# Fitting a nanobody to the strands of a NUDIX protein

This site, on a NUDIX domain-containing protein from Lactobacillales, posed a problem of mixed chemistry. Its strands carry greasy and aromatic side chains among charged ones, so a binder has to cover hydrophobic surface without leaving buried charges or backbone groups unpaired.

Target sequence: MRARVIIYNPKLDSILLIHRKKNGRDYWVIPGGGAKNQETPTQTAIREIKEELDLDFVPQELSSIFEIAEEDEVQKVFLLKPI

Starting nanobody: QVQLVESGGGLVQAGGSLRLSCAASGRTSRLFLMGWFRQAQGKEREFVATIMVVVGFRYYTNSVKGRFTISRDDATNTVYLQMNSLKPEDTAIYYCAALRLDNFRITPDYDAWDYWGQGTQVTVSS

A model of the two together, with the target as the first chain:
């Protein structure tokens, strides 16, 4: 199971992304990652965003948007808007 | 499979306006981004604008900011590009494109986008 978090600031009309470079090409990734142990999707989202971006938030700040079930892996996609 | 069908291209005077439409059909539930690219004669296809399907986030290349607006109608899976204050430099074939929910990547590189329309000509005369 993996969690992804779209961090959208509507006042700035922007999303917070992770910049990557592979084979000399730039791309940007929605932050997130795989569950550890028996984490819920929400716990995975909170942990991954803290690890990747050093941001703290509470579960109530997340809105679940959709899931993707592909092969043997489910990805849970959340929306996080700054308050 | 996703099919993209553009419409709304044509000839317009500089300073005028035009609205492009892109209707998506088929397996559209997996679309992450929809957007527009353009290709002027003798140039590489370039990114114009995108909308993130689920949250309405929009992004524009610098040369069209403030003049072009991308929007989406969820009920019809149709994306629009409202083009105002058109310039001769906006003359190009405009392509609708879509990117699937894979790897959750956002890129302006046209060769990374999954689906393409056939294109619609926009010609801006001086």
């Amino acid at each position: 199971m993996r969690a992804r978090v779209i961090i959208y600031n509507p006042k700035l009309d922007s999303i917070l992304l992770i910049h990557r470079k592979k084979n000399g090409r730039d791309y940007w990734v929605i932050p997130g990652g795989g569950a550890k142990n028996q984490e819920t999707p929400t716990q995975t989202a909170i942990r991954e965003i803290k690890e990747e971006l050093d941001l703290d938030f509470v579960p109530q700040e997340l809105s679940s948007i959709f899931e993707i079930a592909e092969e043997d892996e489910v990805q849970k996609v959340f929306l996080l808007k700054p308050i | 499979q996703v099919q993209l069908v553009e419409s709304g291209g044509g000839l317009v005077q500089a300073g005028g306006s035009l609205r492009l439409s892109c209707a998506a059909s088929g397996r559209t539930s997996r679309l992450f981004l929809m957007g527009w690219f353009r290709q002027a004669q003798g140039k590489e296809r370039e990114f114009v604008a995108t909308i993130m399907v689920v949250v309405g986030f929009r992004y524009y290349t610098n040369s069209v900011k403030g003049r072009f607006t991308i929007s989406r109608d969820d009920a019809t899976n149709t994306v629009y590009l409202q083009m105002n204050s058109l310039k001769p430099e906006d003359t190009a074939i405009y392509y609708c494109a879509a990117l699937r929910l894979d790897n959750f990547r956002i890129t302006p590189d046209y060769d990374a986008w999954d689906y393409w329309g056939q294109g619609t000509q926009v010609t801006v005369s001086s």

Structures and mutation effects alike came from a computer model, and none were measured. Numbering is sequential along each chain, with no antibody scheme. Every mutation was on the binder, and each mutant was built from and compared with the template, meaning the best design up to that point.

## Mutant 1

Phe104 to Leu with Ile106 to Phe, both in CDR3, left predicted binding flat. The smaller Leu104 still packed against target Arg4, Ile30 and Ile68 but no longer reached Gln75 or Val77. Phe106 took over the contact with target Leu17. Backbone hydrogen bonds from these positions to target Ile30 and Trp28 survived, which may explain the tolerance. The template stayed.

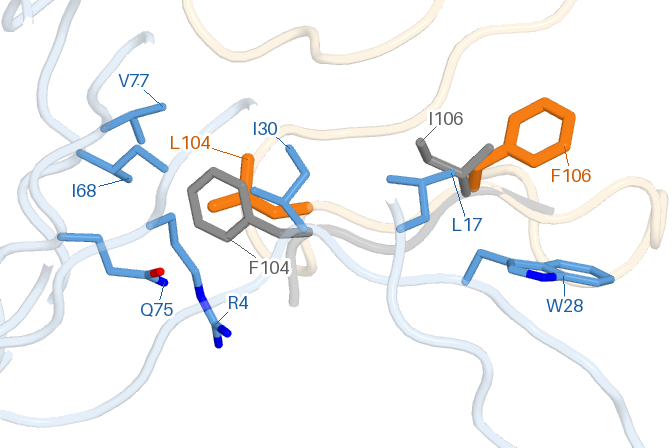
Phe104 to Leu and Ile106 to Phe near target Leu17, Trp28 and Ile30, with old side chains gray, new ones orange and target residues blue. Dashes in these pictures mark polar contacts in a single prediction; the text counts only contacts that most of the models share.

## Mutant 2

Phe32 to Asn, Arg58 to Phe, Leu101 to Arg and Phe104 to Asp made the binder a worse predicted partner and were dropped. The model gave no reliable pose. Positions 32, 101 and 104 had covered target Ile30, Phe66 and Ile68, so polar replacements plausibly suited that greasy patch poorly, though no single mutation could be blamed.

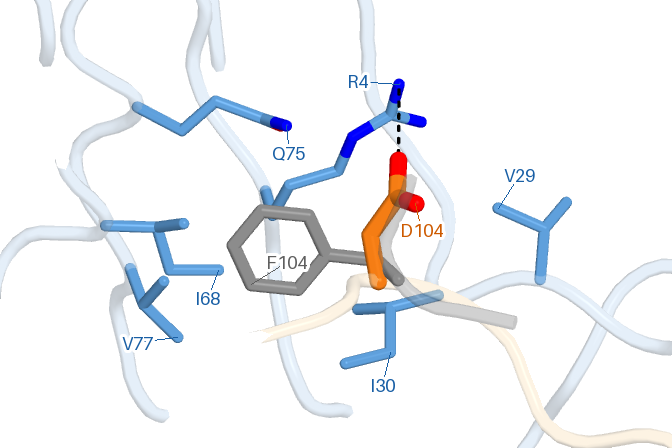
Phe104 to Asp, with target Arg4, Ile30, Ile68 and Val77.

## Mutant 3

With Leu101 to Ile and Arg105 to Tyr in CDR3, the computed strength of binding persisted. Ile101 lay against target Phe66 and Ile68 just as leucine had. Tyr105 added target Val29 to the existing Tyr27 contact, while binder Phe57 lost touch with target Asp13. Neither mutation was kept.

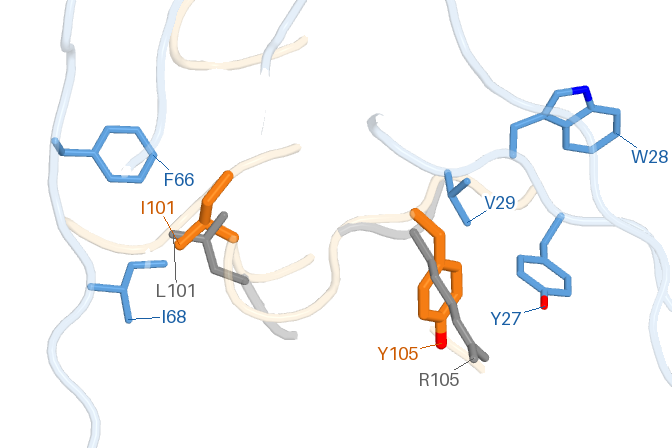
Leu101 to Ile and Arg105 to Tyr, with target Tyr27, Val29, Phe66 and Ile68.

## Mutant 4

When the binder carried Leu101 to Ile, Asn103 to Ile, Phe104 to Trp and Asp109 to Tyr, its expected affinity fell. Tryptophan may have crowded position 104, and tyrosine could not replace Asp109's salt bridge to target Arg25. Without a trustworthy pose, both explanations remained guesses. The template was unchanged.

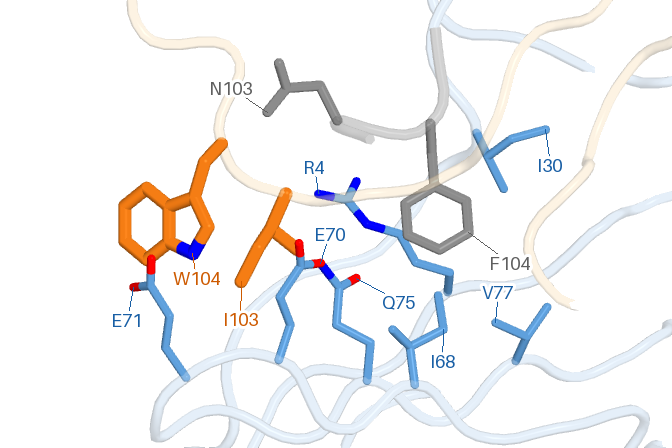
Phe104 to Trp and Asn103 to Ile laid onto the earlier pose, with target Arg4, Ile30, Ile68 and Glu70.

## Mutant 5

Phe57 to Trp in CDR2 sent predicted binding far above the template's. The indole kept phenylalanine's contacts with target Asp13, Ser14 and Ile15 and also reached Tyr8. Binder Val55 met that tyrosine too, and binder Arg58 gained a backbone hydrogen bond to target Asp13. Despite lost contacts with target Ile6 and Leu79, the broader ring apparently seated the loop better. This became the template.

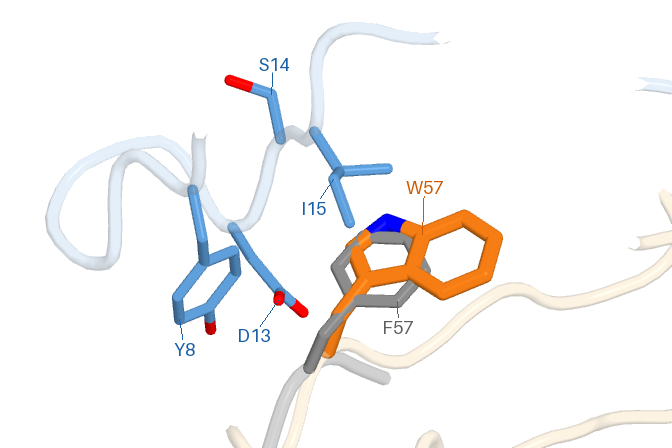
Phe57 to Trp, with target Tyr8, Asp13, Ser14 and Ile15.

## Mutant 6

Trp57 to Phe with Arg105 to Gly made the nanobody bind far worse in the prediction, with no dependable pose. The pair undid the previous gain and removed a side chain resting on target Tyr27 and Val29. Glycine may also have loosened CDR3. Both were discarded.

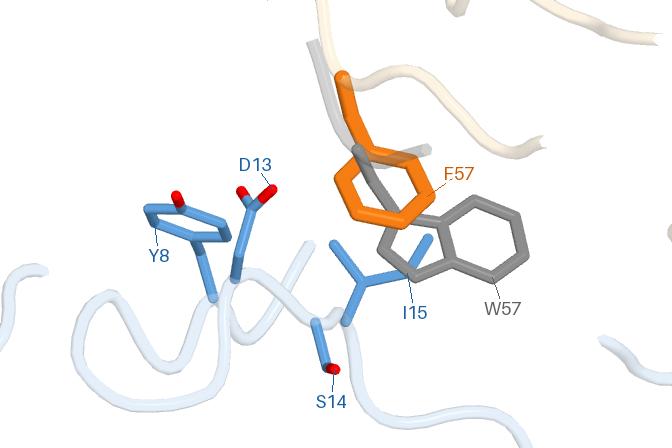
Trp57 to Phe, with target Tyr8, Asp13, Ser14 and Ile15.

## Mutant 7

For Ile106 to Phe with Thr107 to Ser, modelled binding grew stronger. Phe106 gave up target Leu17 but kept both packing and backbone pairing with Trp28. Ser107, like threonine, only grazed target Asp26 and Tyr27, and binder Val54 picked up target Ile6. These shifts did not clearly explain the gain or show which mutation supplied it. Both were carried forward.

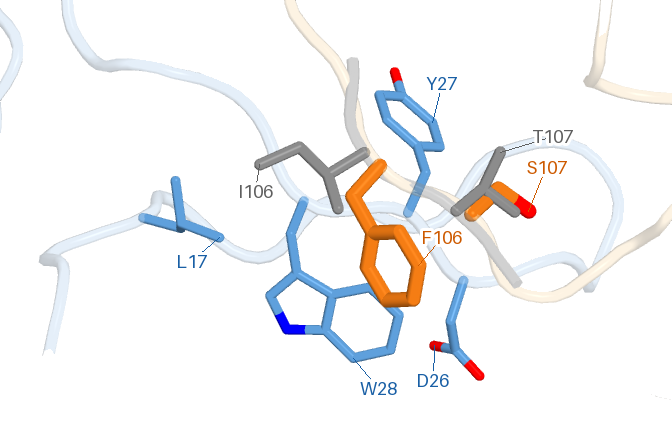
Ile106 to Phe and Thr107 to Ser, with target Leu17, Asp26, Tyr27 and Trp28.

## Mutant 8

With Gly56 to Val and Arg58 to Lys in CDR2, expected affinity dropped sharply. Lysine preserved the charge but lost the backbone hydrogen bond to target Asp13, and binder Val54 and Val55 slipped off target Ile6 and Tyr8. A branched residue replacing glycine may have distorted the loop, but the two effects were inseparable. The template stayed.

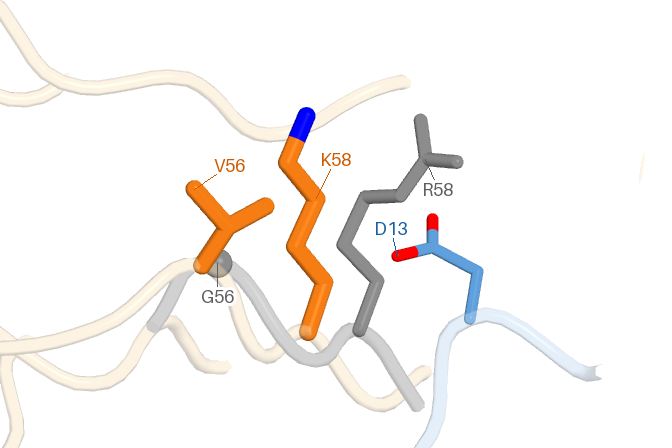
Gly56 to Val and Arg58 to Lys, with target Asp13.

## Mutant 9

Phe106 to His put predicted binding far below the template's. The nanobody adopted a different pose, with His106 against target Lys81 instead of paired with Trp28. Since isoleucine and phenylalanine had both held that pairing, the more polar ring probably suited it poorly. Phe106 was retained.

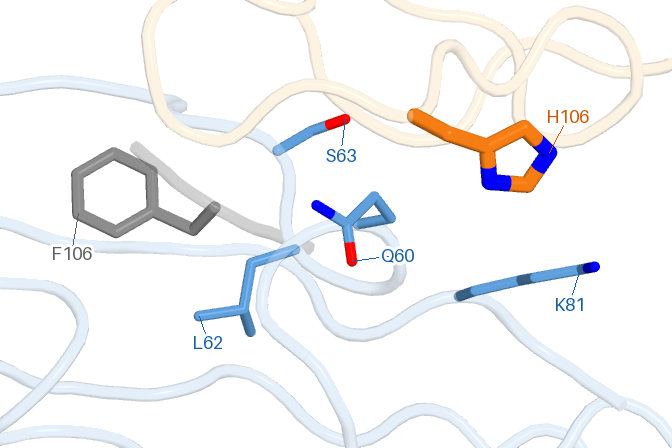
Phe106 to His with the old binder laid onto the new pose, near target Gln60, Leu62, Ser63 and Lys81.

## Mutant 10

Phe104 to Leu with Arg105 to Tyr improved computed binding, giving a new template. Leu104 kept its backbone bond to target Ile30 while shedding Gln75 and Val77, and Tyr105 covered target Tyr27 and Val29 as arginine had. Binder Ser107 now hydrogen bonded to the target Asp26 backbone and packed against Tyr27, although binder Arg30 lost its salt bridge to target Glu70. Each mutation had appeared in a neutral mutant before, so the benefit seemed to depend on their combination or their neighbours.

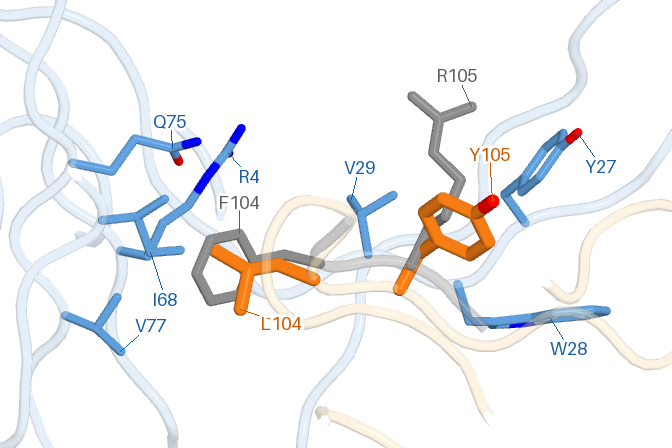
Phe104 to Leu and Arg105 to Tyr, with target Arg4, Tyr27, Val29 and Ile68.

## Mutant 11

For Arg58 to Tyr, the predicted strength of binding shrank greatly. In this template, arginine held target Asp13 through both a salt bridge and a backbone hydrogen bond. Neutral tyrosine managed only a hydrogen bond, and binder Val55 and Trp57 came away from target Tyr8, suggesting that arginine braced the whole loop. Arg58 stayed.

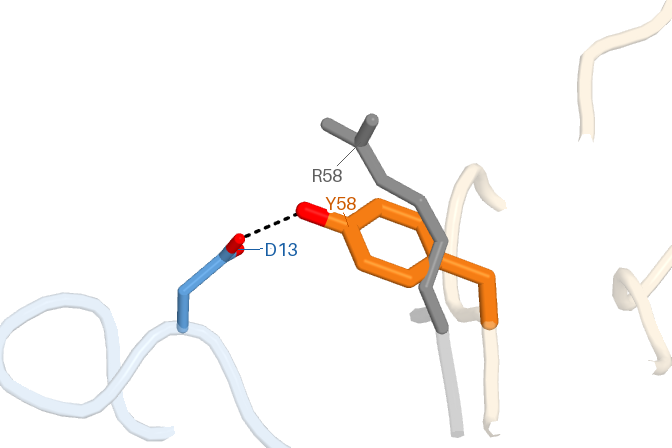
Arg58 to Tyr, with target Asp13.

## Mutant 12

With Met34 to Ile in CDR1 and Val53 to Leu in CDR2, expected affinity held steady. Neither position made lasting contact with the target before or after, and binder Trp57's renewed contact with target Asp13 brought no evident benefit. Neither was adopted.

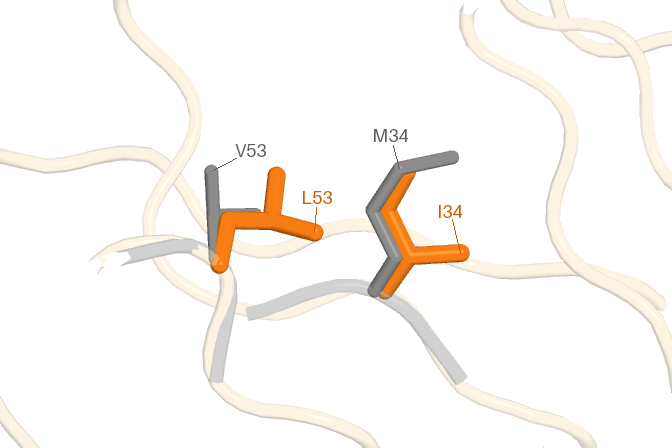
Met34 to Ile and Val53 to Leu, with no target residue close enough to draw.

## Mutant 13

Trp57 to Leu with Arg58 to Tyr took predicted binding far down. Tryptophan had spanned target Tyr8, Ser14, Ile15 and Leu17, whereas leucine reached only Ile15, and Tyr58 merely brushed target Asp13. Because Tyr58 had been very costly alone, leucine's share was uncertain. The template stayed.

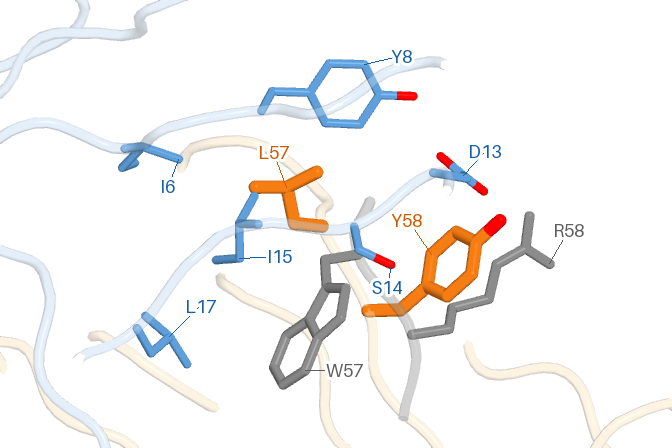
Trp57 to Leu and Arg58 to Tyr, with target Tyr8, Asp13, Ile15 and Leu17.

## Mutant 14

Phe32 to Leu, Leu99 to Ile, Asn103 to Lys and Ala112 to Glu made the nanobody bind better in the model. Alanine had hardly met target Tyr27, but Glu112 packed against it, hydrogen bonded to it and formed a salt bridge with target Arg25. Leu32 eased off target Ile30, and positions 99 and 103 still had no stable contacts. Glutamate was the likeliest contributor, though it was never tested alone. All four entered the template.

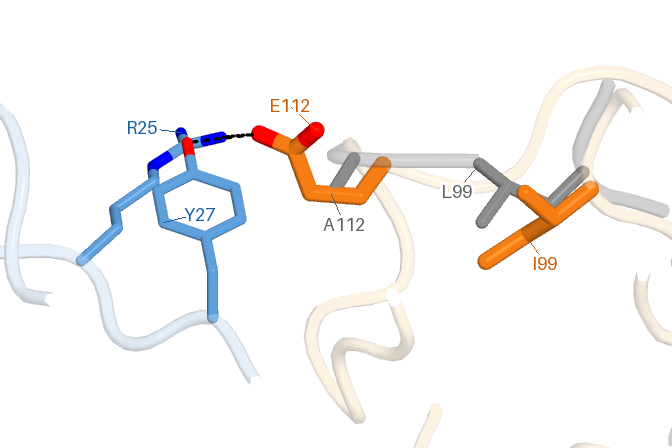
Ala112 to Glu and Leu99 to Ile, with target Arg25 and Tyr27.

## Mutant 15

For Arg58 to Asn, modelled binding weakened greatly. The short, neutral amide lost both the salt bridge and the backbone bond to target Asp13, while binder Val55 left target Tyr8 and binder Trp57 left target Leu17. As with tyrosine, polarity alone was apparently not enough, and arginine was kept.

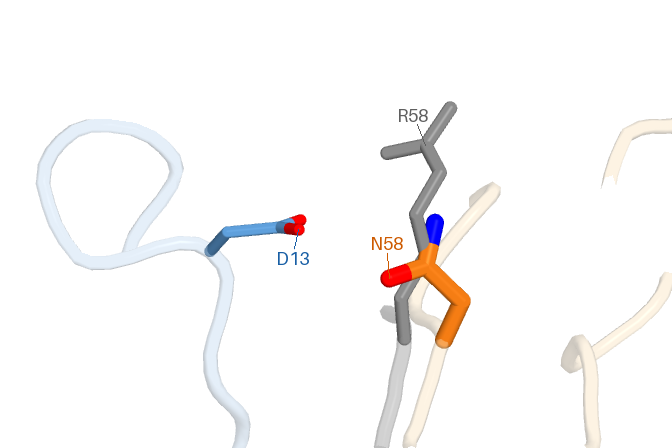
Arg58 to Asn, with target Asp13.

## Mutant 16

When the binder carried Gly56 to Ala, its expected affinity fell. Both residues only skimmed target Tyr8 and Asp13, yet the added methyl group cost binder Arg58 its backbone bond to that aspartate. The loop may have needed a shape that glycine adopts more easily. Glycine stayed.

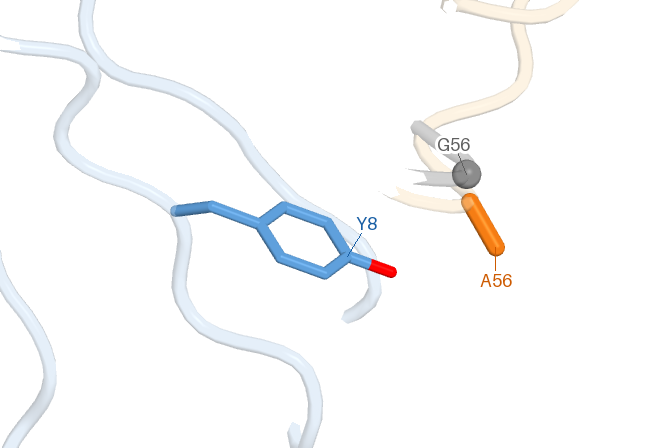
Gly56 to Ala, with target Tyr8.

## Mutant 17

Gly56 to Glu left predicted binding far below the template's. Binder Arg58 again lost its backbone bond, and binder Trp57 parted from target Tyr8. Extra bulk and a negative charge near target Asp13 probably compounded the problem seen with alanine. The mutation was dropped.

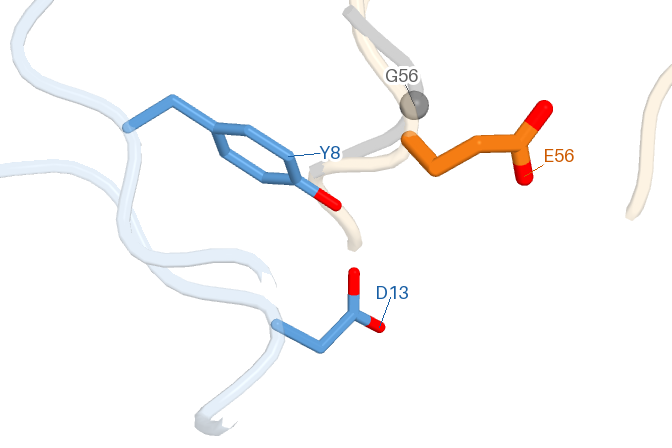
Gly56 to Glu, with target Tyr8 and Asp13.

## What this target wants from a binder

Mutant 14 was the best design overall, with a confidently modelled interface and predicted binding far better than the start's.

Final sequence: QVQLVESGGGLVQAGGSLRLSCAASGRTSRLLLMGWFRQAQGKEREFVATIMVVVGWRYYTNSVKGRFTISRDDATNTVYLQMNSLKPEDTAIYYCAAIRLDKLYFSPDYDEWDYWGQGTQVTVSS

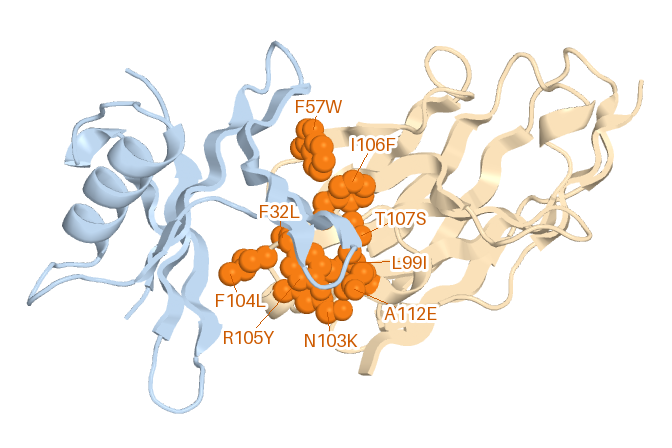
The final complex, with the target pale blue, the binder pale orange and side chains that differ from the start as orange spheres.

In CDR2, the predictions favored Gly56, Trp57 and Arg58: no side chain at the first, a broad aromatic ring across target Tyr8, Ser14, Ile15 and Leu17 at the second, and a long positive side chain for target Asp13 at the third. Binder Met52, Val54 and Val55 supplied hydrophobic packing alongside.

In CDR3, they favored hydrophobic residues at 101, 104 and 106, covering target Phe66, Ile68, Ile30 and Trp28, with the backbone of 104 and 106 paired to the target strand. Binder Tyr105 lay over target Tyr27 and Val29, binder Ser107 bonded to the target Asp26 backbone, and the binder's acidic Asp111 and Glu112 met target Arg25.

The clearest things to avoid, by these predictions, were a side chain at 56, a neutral replacement for Arg58 and histidine at 106. Charges at 101 and 104 and tryptophan at 104 also looked unfavorable, but appeared only alongside other mutations.